Q: How does a small helical binder cover a site where greasy side chains lie among acidic and basic ones, without stranding a charge away from water? The target is a nucleotidyltransferase domain-containing protein from Saccharibacillus.

Target sequence: MPTLSQTEKQLDILREIGDLFEEIGEPFWLRGGWAIDFRIGRVLREHDDLDLVARLSAEQTIVGRLEAAGFESLFINEKQTDYRKNGVDVQILYLTHNEGGPLTPHGIPEWVWMPDCLDPRAHELNGVRARVLTPQQLLAEKLDYERIGRPKREKDTVSKKLLRQLINQER

Starting 79-residue minibinder: NKAEEKMRRLRRELRRIFRQFRFMRFYLKLIIQYYGNRLRNGENREEFIRRLREFREEYEELVKRFIEVLEEMREVAAQ

Computed backbone of the complex, before any changes:
């Protein structure tokens, strides 16, 4: 039997995650590199991990269901939870409105996200469906990292160009 | 073997720690930018100091974890 590529493994794990979230009735969204590929509808490059966003209110249910499904829970702090299954790394950030305030990742009240960043539309890539953050939010995250002096990477230059194109198309 | 598998797990942990250090740098700059603008407008310095202390505690814990991983890698390599 031929072995699965890392991309195929990541898409298989993402499909499993999608099924689990549907079972519990909670949404999630892709962020990072996979989010761009899903918005485009094809794999543009290899990715290191699955980078997800979910609502803080669902955190305990998500953690329990992923563990029951054989995901290994790695060190978890209040800002993120990390998992590994079948050689695939998964990261989840949890969003909250602190007492009706702006939308922020839990534990990072200084990082204000766009209030409409949780796009309800699912996108499909290679038979896998997932919601993704808005292109405006994805671009804002890359610009935030650059503003703080993160070294520019060639993949980020390509990603920003694609995101700007997607934003213009939605106008 | 067991030593090789343990070293692979430790290397994965080390990569996560490096990612966490990069995030902590981003986080510190967010705190400074957020409160720096508000301090000029006369807003609460006490909250800024509180957030810096929380950052320091998290950073110190990350450094402690980093040292622990490096020490464990050294022990495994000596076997």
């Amino acid at each position: 039997m031929p072995t699965l590529s890392q991309t195929e493994k990541q898409l298989d794990i993402l499909r499993e995650i999608g099924d689990l979230f549907e079972e519990i009735g909670e949404p999630f969204w892709l962020r990072g590199g996979w989010a761009i590929d899903f918005r485009i509808g094809r794999v543009l490059r290899e990715h290191d991990d699955l980078d997800l966003v979910a609502r803080l209110s669902a955190e305990q249910t998500i953690v329990g269901r992923l563990e029951a499904a054989g995901f290994e829970s790695l060190f978890i702090n209040e800002k993120q939870t990390d998992y590994r299954k079948n050689g695939v790394d998964v990261q989840i950030l949890y969003l909250t409105h602190n007492e009706g305030g702006p939308l922020t990742p839990h534990g990072i009240p200084e990082w204000v996200w766009m209030p409409d960043c949780l796009d309800p539309r699912a996108h499909e890539l290679n038979g896998v469906r997932a919601r993704v953050l808005t292109p405006q939010q994805l671009l804002a995250e890359k610009l935030d990292y650059e503003r703080i002096g993160r070294p520019k990477r060639e993949k980020d230059t390509v990603s920003k160009k694609l995101l700007r194109q997607l934003i213009n198309q939605e106008r | 073997n067991k030593a090789e598998e343990k070293m692979r797990r430790l290397r994965r942990e080390l990569r996560r720690i490096f990612r966490q250090f990069r995030f902590m740098r981003f986080y510190l700059k967010l705190i400074i930018q957020y409160y720096g603008n508000r301090l000029r407008n006369g807003e609460n310095r006490e909250e800024f100091i509180r957030r810096l202390r929380e950052f320091r505690e998290e950073y110190e814990e990350l450094v402690k974890r980093f040292i622990e991983v490096l020490e464990e890698m050294r022990e495994v390599a000596a076997q």

A: It has to match both shape and charge, here across strands, loops and a helix. All structures and binding outcomes that follow are computed, not measured. Edited residues are always the binder's, and the partners they touch are the target's.

Q: In the first helix, what comes of phenylalanine 26 to glutamate, lysine 29 to histidine, tyrosine 34 to arginine and tyrosine 35 to asparagine?

A: Phe26 nestles among Trp111, Asp144, Tyr145 and Ile148, Lys29 meets Ile148, and both tyrosines touch Glu110. The variant badly underperforms the starting design in silico, with no reliable placement. Burying glutamate among aromatic rings is a plausible cause, though not isolated.

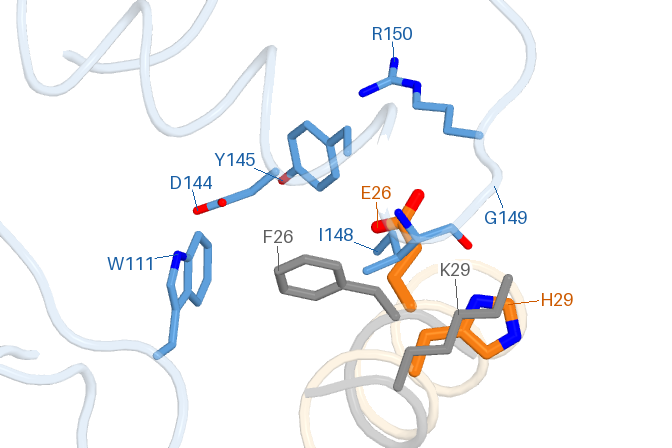
Phenylalanine 26 to glutamate and lysine 29 to histidine near Trp111 and Ile148, with old side chains gray, new ones orange and target residues blue. Each close-up shows one of several predicted models, with close polar atoms joined by dashes; the text counts only contacts that most of the models share.

Q: And isoleucine 31 to alanine, in the same helix?

A: Ile31 rests against Glu110. This is a better predicted binder and becomes the parent sequence, the basis for further edits and comparisons. Ala31 still touches Glu110, while binder Leu30 gains Ile148 and Tyr27 loses its hydrogen bond to Gly107. Less bulk may let the helix settle differently.

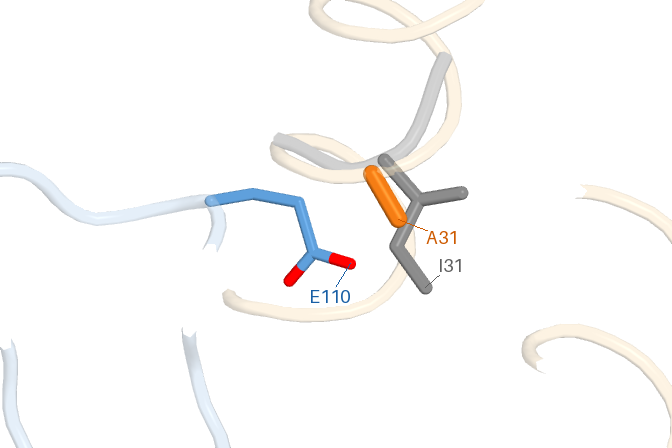
Isoleucine 31 to alanine beside target Glu110.

Q: What about lysine 29 to arginine?

A: Lys29 leans on Ile148 and hydrogen-bonds to its backbone. Predicted binding is essentially unchanged, so the parent sequence stays. Arginine makes the same contacts, which probably explains the tie.

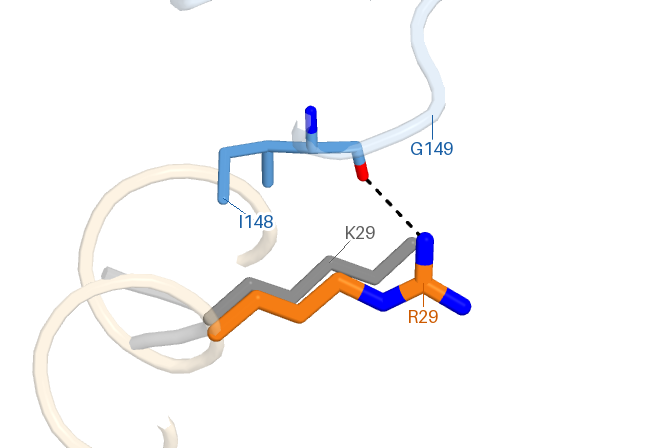
Lysine 29 to arginine beside target Ile148 and Gly149.

Q: Leucine 30 to phenylalanine, with arginine 51 to alanine?

A: Leu30 touches Trp111 and Ile148. From the second helix, Arg51 bonds to the Gly107 backbone, lies against Pro109 and forms a salt bridge with Glu110. The pair underperforms heavily in silico and finds no convincing pose. Crowding at 30 or losing that hold on the loop could be responsible.

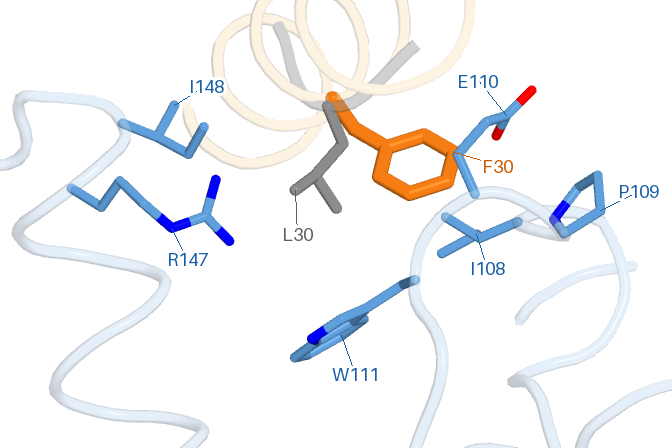
Leucine 30 to phenylalanine near target Trp111 and Ile148, overlaid on the parent's pose.

Q: How about arginine 16 to valine, leucine 30 to lysine, alanine 31 to asparagine and arginine 51 to lysine?

A: Arg16, in the first helix, touches Leu74, while the others meet the loop around Glu110. The result is a far poorer predicted binder whose position is uncertain. Lysine may be unwelcome in leucine's greasy spot, but four edits obscure the cause.

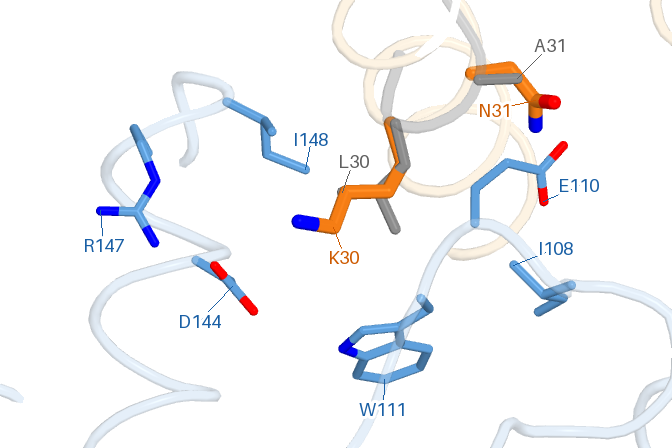
Leucine 30 to lysine and alanine 31 to asparagine near target Glu110 and Trp111.

Q: Arginine 12 to methionine, plus glutamate 58 to leucine?

A: Arg12, early in the first helix, lies against the like-charged Arg84. Glu58, in the second, pairs with Lys79 near Glu78. This variant greatly underperforms in silico, leaving no dependable contacts. Losing the salt bridge may outweigh any relief from repulsion.

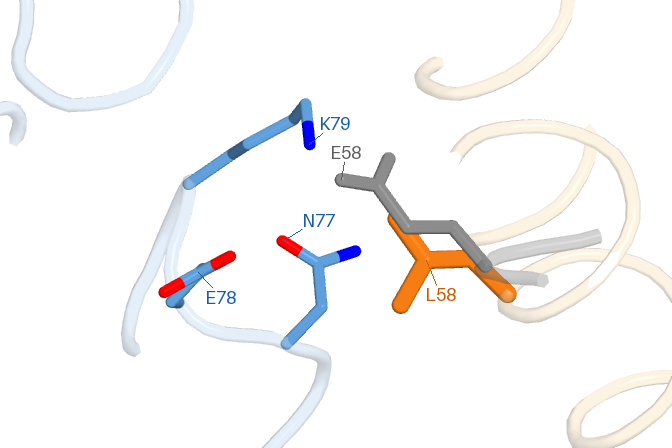
Glutamate 58 to leucine near target Glu78 and Lys79.

Q: What does arginine 19 to phenylalanine do?

A: In the parent sequence, Arg19 only grazes Asp49 and Gln91. Even so, the variant is a much poorer predicted binder, without a settled pose. Such faint contacts do not explain it, though a ring may suit these polar surroundings badly.

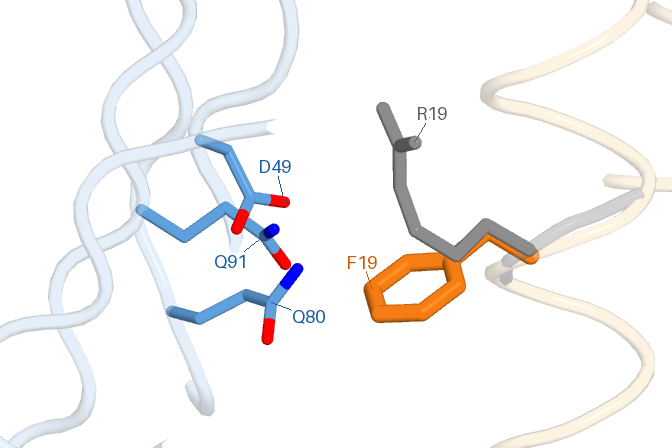
Arginine 19 to phenylalanine near target Asp49 and Gln91, overlaid on the parent's pose.

Q: And arginine 12 to glutamine?

A: Arg12 presses its positive charge close to Arg84. The edit underperforms by a wide margin in silico, and no clear arrangement emerges. Removing a repulsion would ordinarily help, so the contacts leave this unexplained.

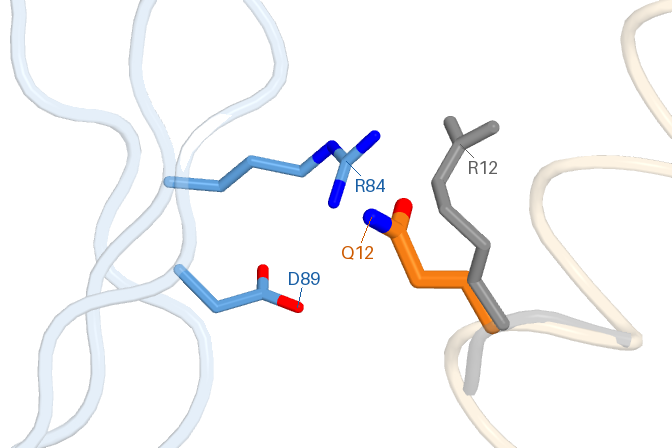
Arginine 12 to glutamine near target Arg84 and Asp89, overlaid on the parent's pose.

Q: Lysine 29 to tyrosine, with arginine 51 to methionine?

A: Lys29 holds Ile148, and Arg51 holds Gly107, Pro109 and Glu110. Together the edits give a far poorer predicted binder that cannot be placed reliably. Methionine cannot reproduce arginine's polar bonds, which may contribute.

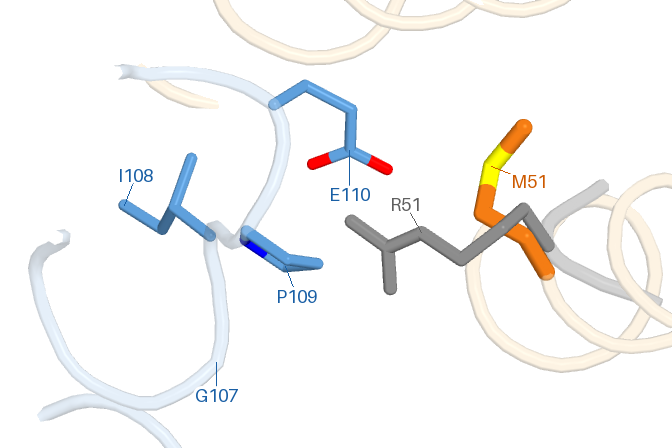
Arginine 51 to methionine near target Gly107, Pro109 and Glu110.

Q: What of phenylalanine 23 to tyrosine and glutamine 33 to arginine?

A: Phe23, midway along the first helix, sits against Leu93, Ile108 and Trp111, and Gln33 hydrogen-bonds to Arg147. In silico the variant underperforms severely, with no trustworthy pose. A hydroxyl in a greasy patch and an arginine facing another arginine are both suspects.

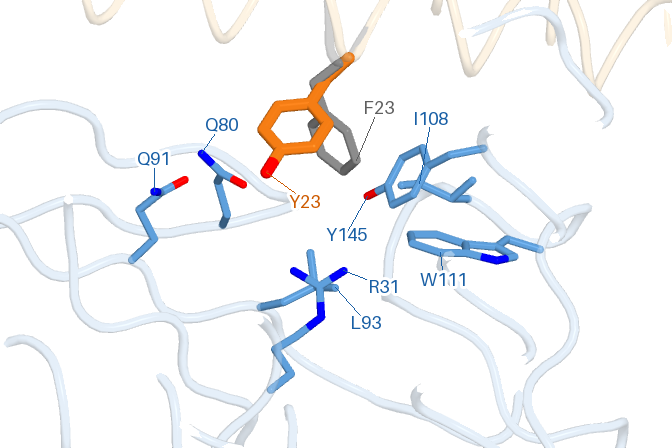
Phenylalanine 23 to tyrosine near target Leu93, Ile108 and Trp111, overlaid on the parent's pose.

Q: Tyrosine 27 to glutamate, alongside tyrosine 35 to leucine?

A: Tyr27 covers Lys79 and Ile108, and Tyr35 touches Glu110. This is a much poorer predicted binder, and its docking is unresolved. Glutamate might pair with the lysine, but would probably cover the isoleucine poorly.

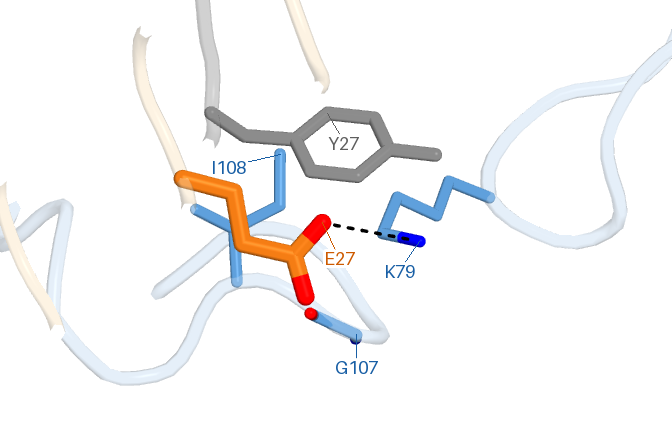
Tyrosine 27 to glutamate near target Lys79 and Ile108.

Q: Alanine 31 to lysine, with glutamate 58 to aspartate?

A: Ala31 touches Glu110, and Glu58 pairs with Lys79. The variant sharply underperforms in silico and has no credible placement. Lysine may be too bulky at 31 despite the nearby acid, though neither edit is isolated.

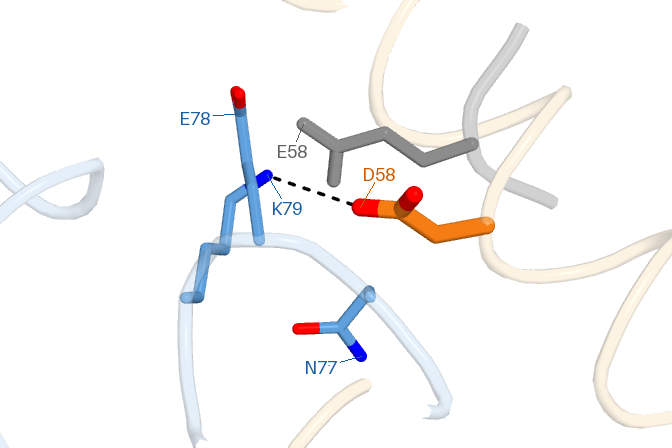
Glutamate 58 to aspartate near target Asn77, Glu78 and Lys79.

Q: How do arginine 16 to glutamine and phenylalanine 23 to tyrosine fare?

A: Arg16 touches Leu74, and Phe23 occupies the patch around Ile108. The variant is a poorer predicted binder, though it keeps a pose. Gln16 touches Leu74 and Asp82, while Tyr23 trades the patch for hydrogen bonds to Gln80 and Gln91. Binder Arg12 gains a salt bridge with Glu72, but Leu30 loses Ile148. The new polar bonds seemingly fail to repay the lost packing.

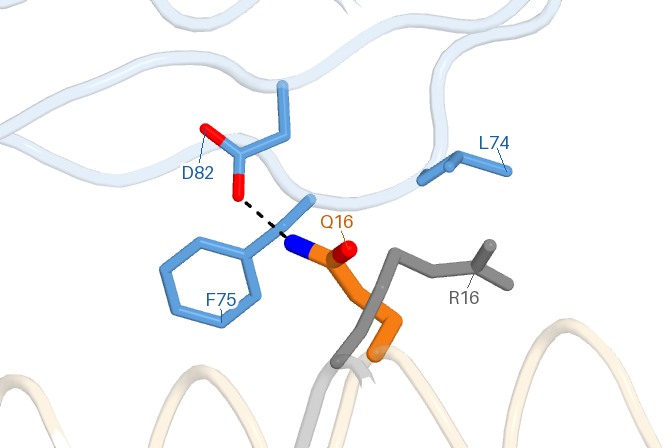
Arginine 16 to glutamine near target Leu74 and Asp82.

Q: Tyrosine 27 to isoleucine, and leucine 30 to glycine?

A: Tyr27 meets Lys79 and Ile108, and Leu30 meets Trp111 and Ile148. These edits underperform drastically in silico, with no firm pose. Both shrink the packing surface, and glycine may also loosen the helix.

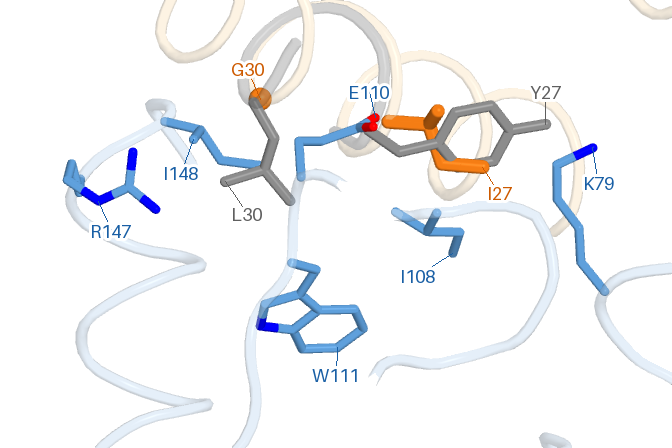
Tyrosine 27 to isoleucine and leucine 30 to glycine near target Ile108 and Trp111.

Q: What about lysine 29 to alanine, with glutamate 58 to aspartate?

A: Lys29 bonds to the Ile148 backbone, and Glu58 pairs with Lys79 close to Glu78. The variant outperforms the parent sequence in silico and replaces it. Ala29 still touches Ile148, and Asp58 keeps the salt bridge while sitting clear of Glu78. Binder Arg19 gains a salt bridge with Asp89 and Gln20 a hydrogen bond to Asp82, although Leu30 loses Ile148. Shorter side chains may let the binder reseat. Since Asp58 is tolerated here, Lys31 looks the likelier culprit earlier.

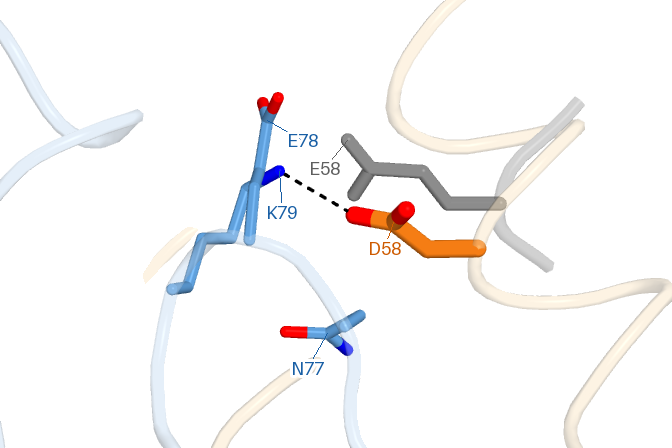
Glutamate 58 to aspartate beside target Glu78 and Lys79.

Q: And arginine 12 to glutamine, together with glutamine 20 to histidine?

A: Arg12 still abuts Arg84, and Gln20 bonds to Asp82. A better predicted binder results, and both edits carry forward. Gln12 touches Arg84 and hydrogen-bonds to Asp89 and the Gly87 backbone. His20 keeps the Asp82 bond and fits against Ile76 and Gln80, while binder Leu30 regains Ile148. Gln12 fares badly alone in the earlier parent sequence, so its value probably depends on His20 or the intervening edits.

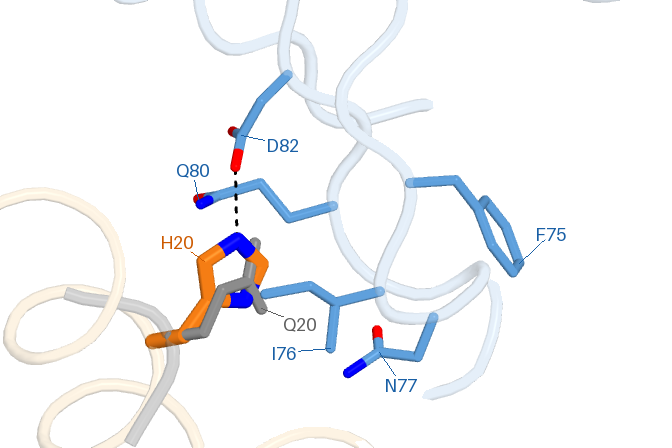
Glutamine 20 to histidine near target Ile76, Gln80 and Asp82.

Q: What follows from arginine 19 to lysine, asparagine 41 to aspartate, glutamate 57 to arginine and glutamate 61 to glutamine?

A: Arg19 bridges Asp49 and Asp89. Asn41, in a loop, and Glu57, in the second helix, have no lasting partners, while Glu61 touches Ile76. This variant outperforms in silico and becomes the parent sequence. Lys19 pairs with Asp49 and Asp51, Gln61 merely brushes the Ile76 region, and Asp41 and Arg57 stay unengaged. Binder His20 gains a hydrogen bond to Gln80. The new charge pairing may help, but no single edit can take the credit.

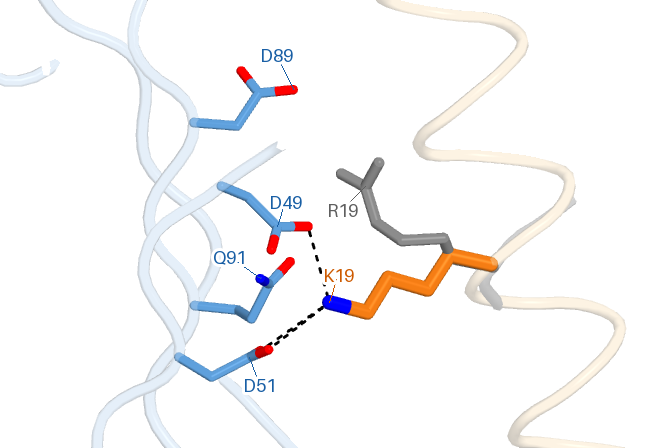
Arginine 19 to lysine near target Asp49, Asp51 and Asp89.

Q: Arginine 51 to methionine, by itself?

A: Arg51 grips Gly107, Pro109 and Glu110, though near the like-charged Lys79. The variant is a far poorer predicted binder, lacks a stable placement and is dropped. This lone edit suggests that arginine's hydrogen bond and salt bridge outweigh the repulsion.

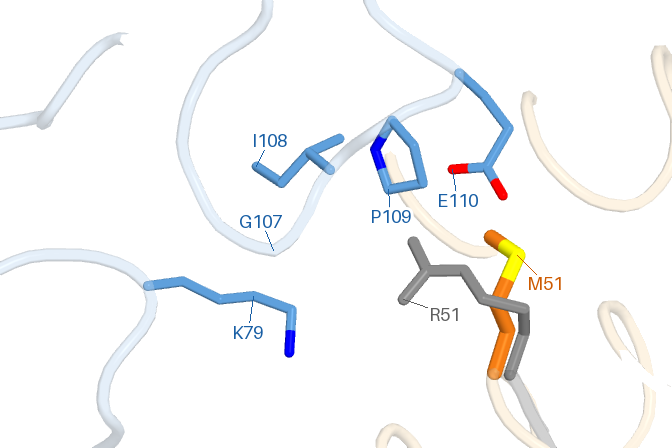
Arginine 51 to methionine near target Lys79, Gly107 and Glu110, overlaid on the parent's pose.

Q: Which design is best overall?

A: The one carrying Gln12, Lys19, His20, Ala29, Ala31, Asp41, Arg57, Asp58 and Gln61. It is a far better predicted binder than the start, with a confidently modelled interface.

Its sequence: NKAEEKMRRLRQELRRIFKHFRFMRFYLALAIQYYGNRLRDGENREEFIRRLREFRRDYEQLVKRFIEVLEEMREVAAQ

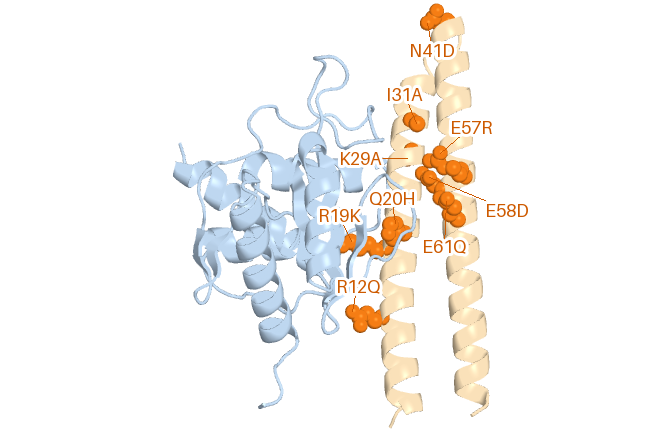
The final complex, with the target pale blue, the binder pale orange and side chains that differ from the start as orange spheres.

Q: So what does this target want from a binder?

A: The predictions favor a hydrophobic center, with binder Phe23, Phe26, Tyr27 and Leu30 covering target Ile108, Trp111 and Ile148. Around it they favor matched charges: Arg51 at target Glu110, an acid at 58 for Lys79, and a base at 19 for Asp49 and Asp51. Gln12 and His20, taken together, supply hydrogen bonds to the target's strands, and small alanines suit binder positions 29 and 31.

They disfavor phenylalanine at 19 and methionine at 51. Charge or added polarity in the center and bulk at 31 also look unfavorable, although most of that evidence comes from combined edits. As position 12 shows, an edit's predicted value can depend on the rest of the binder.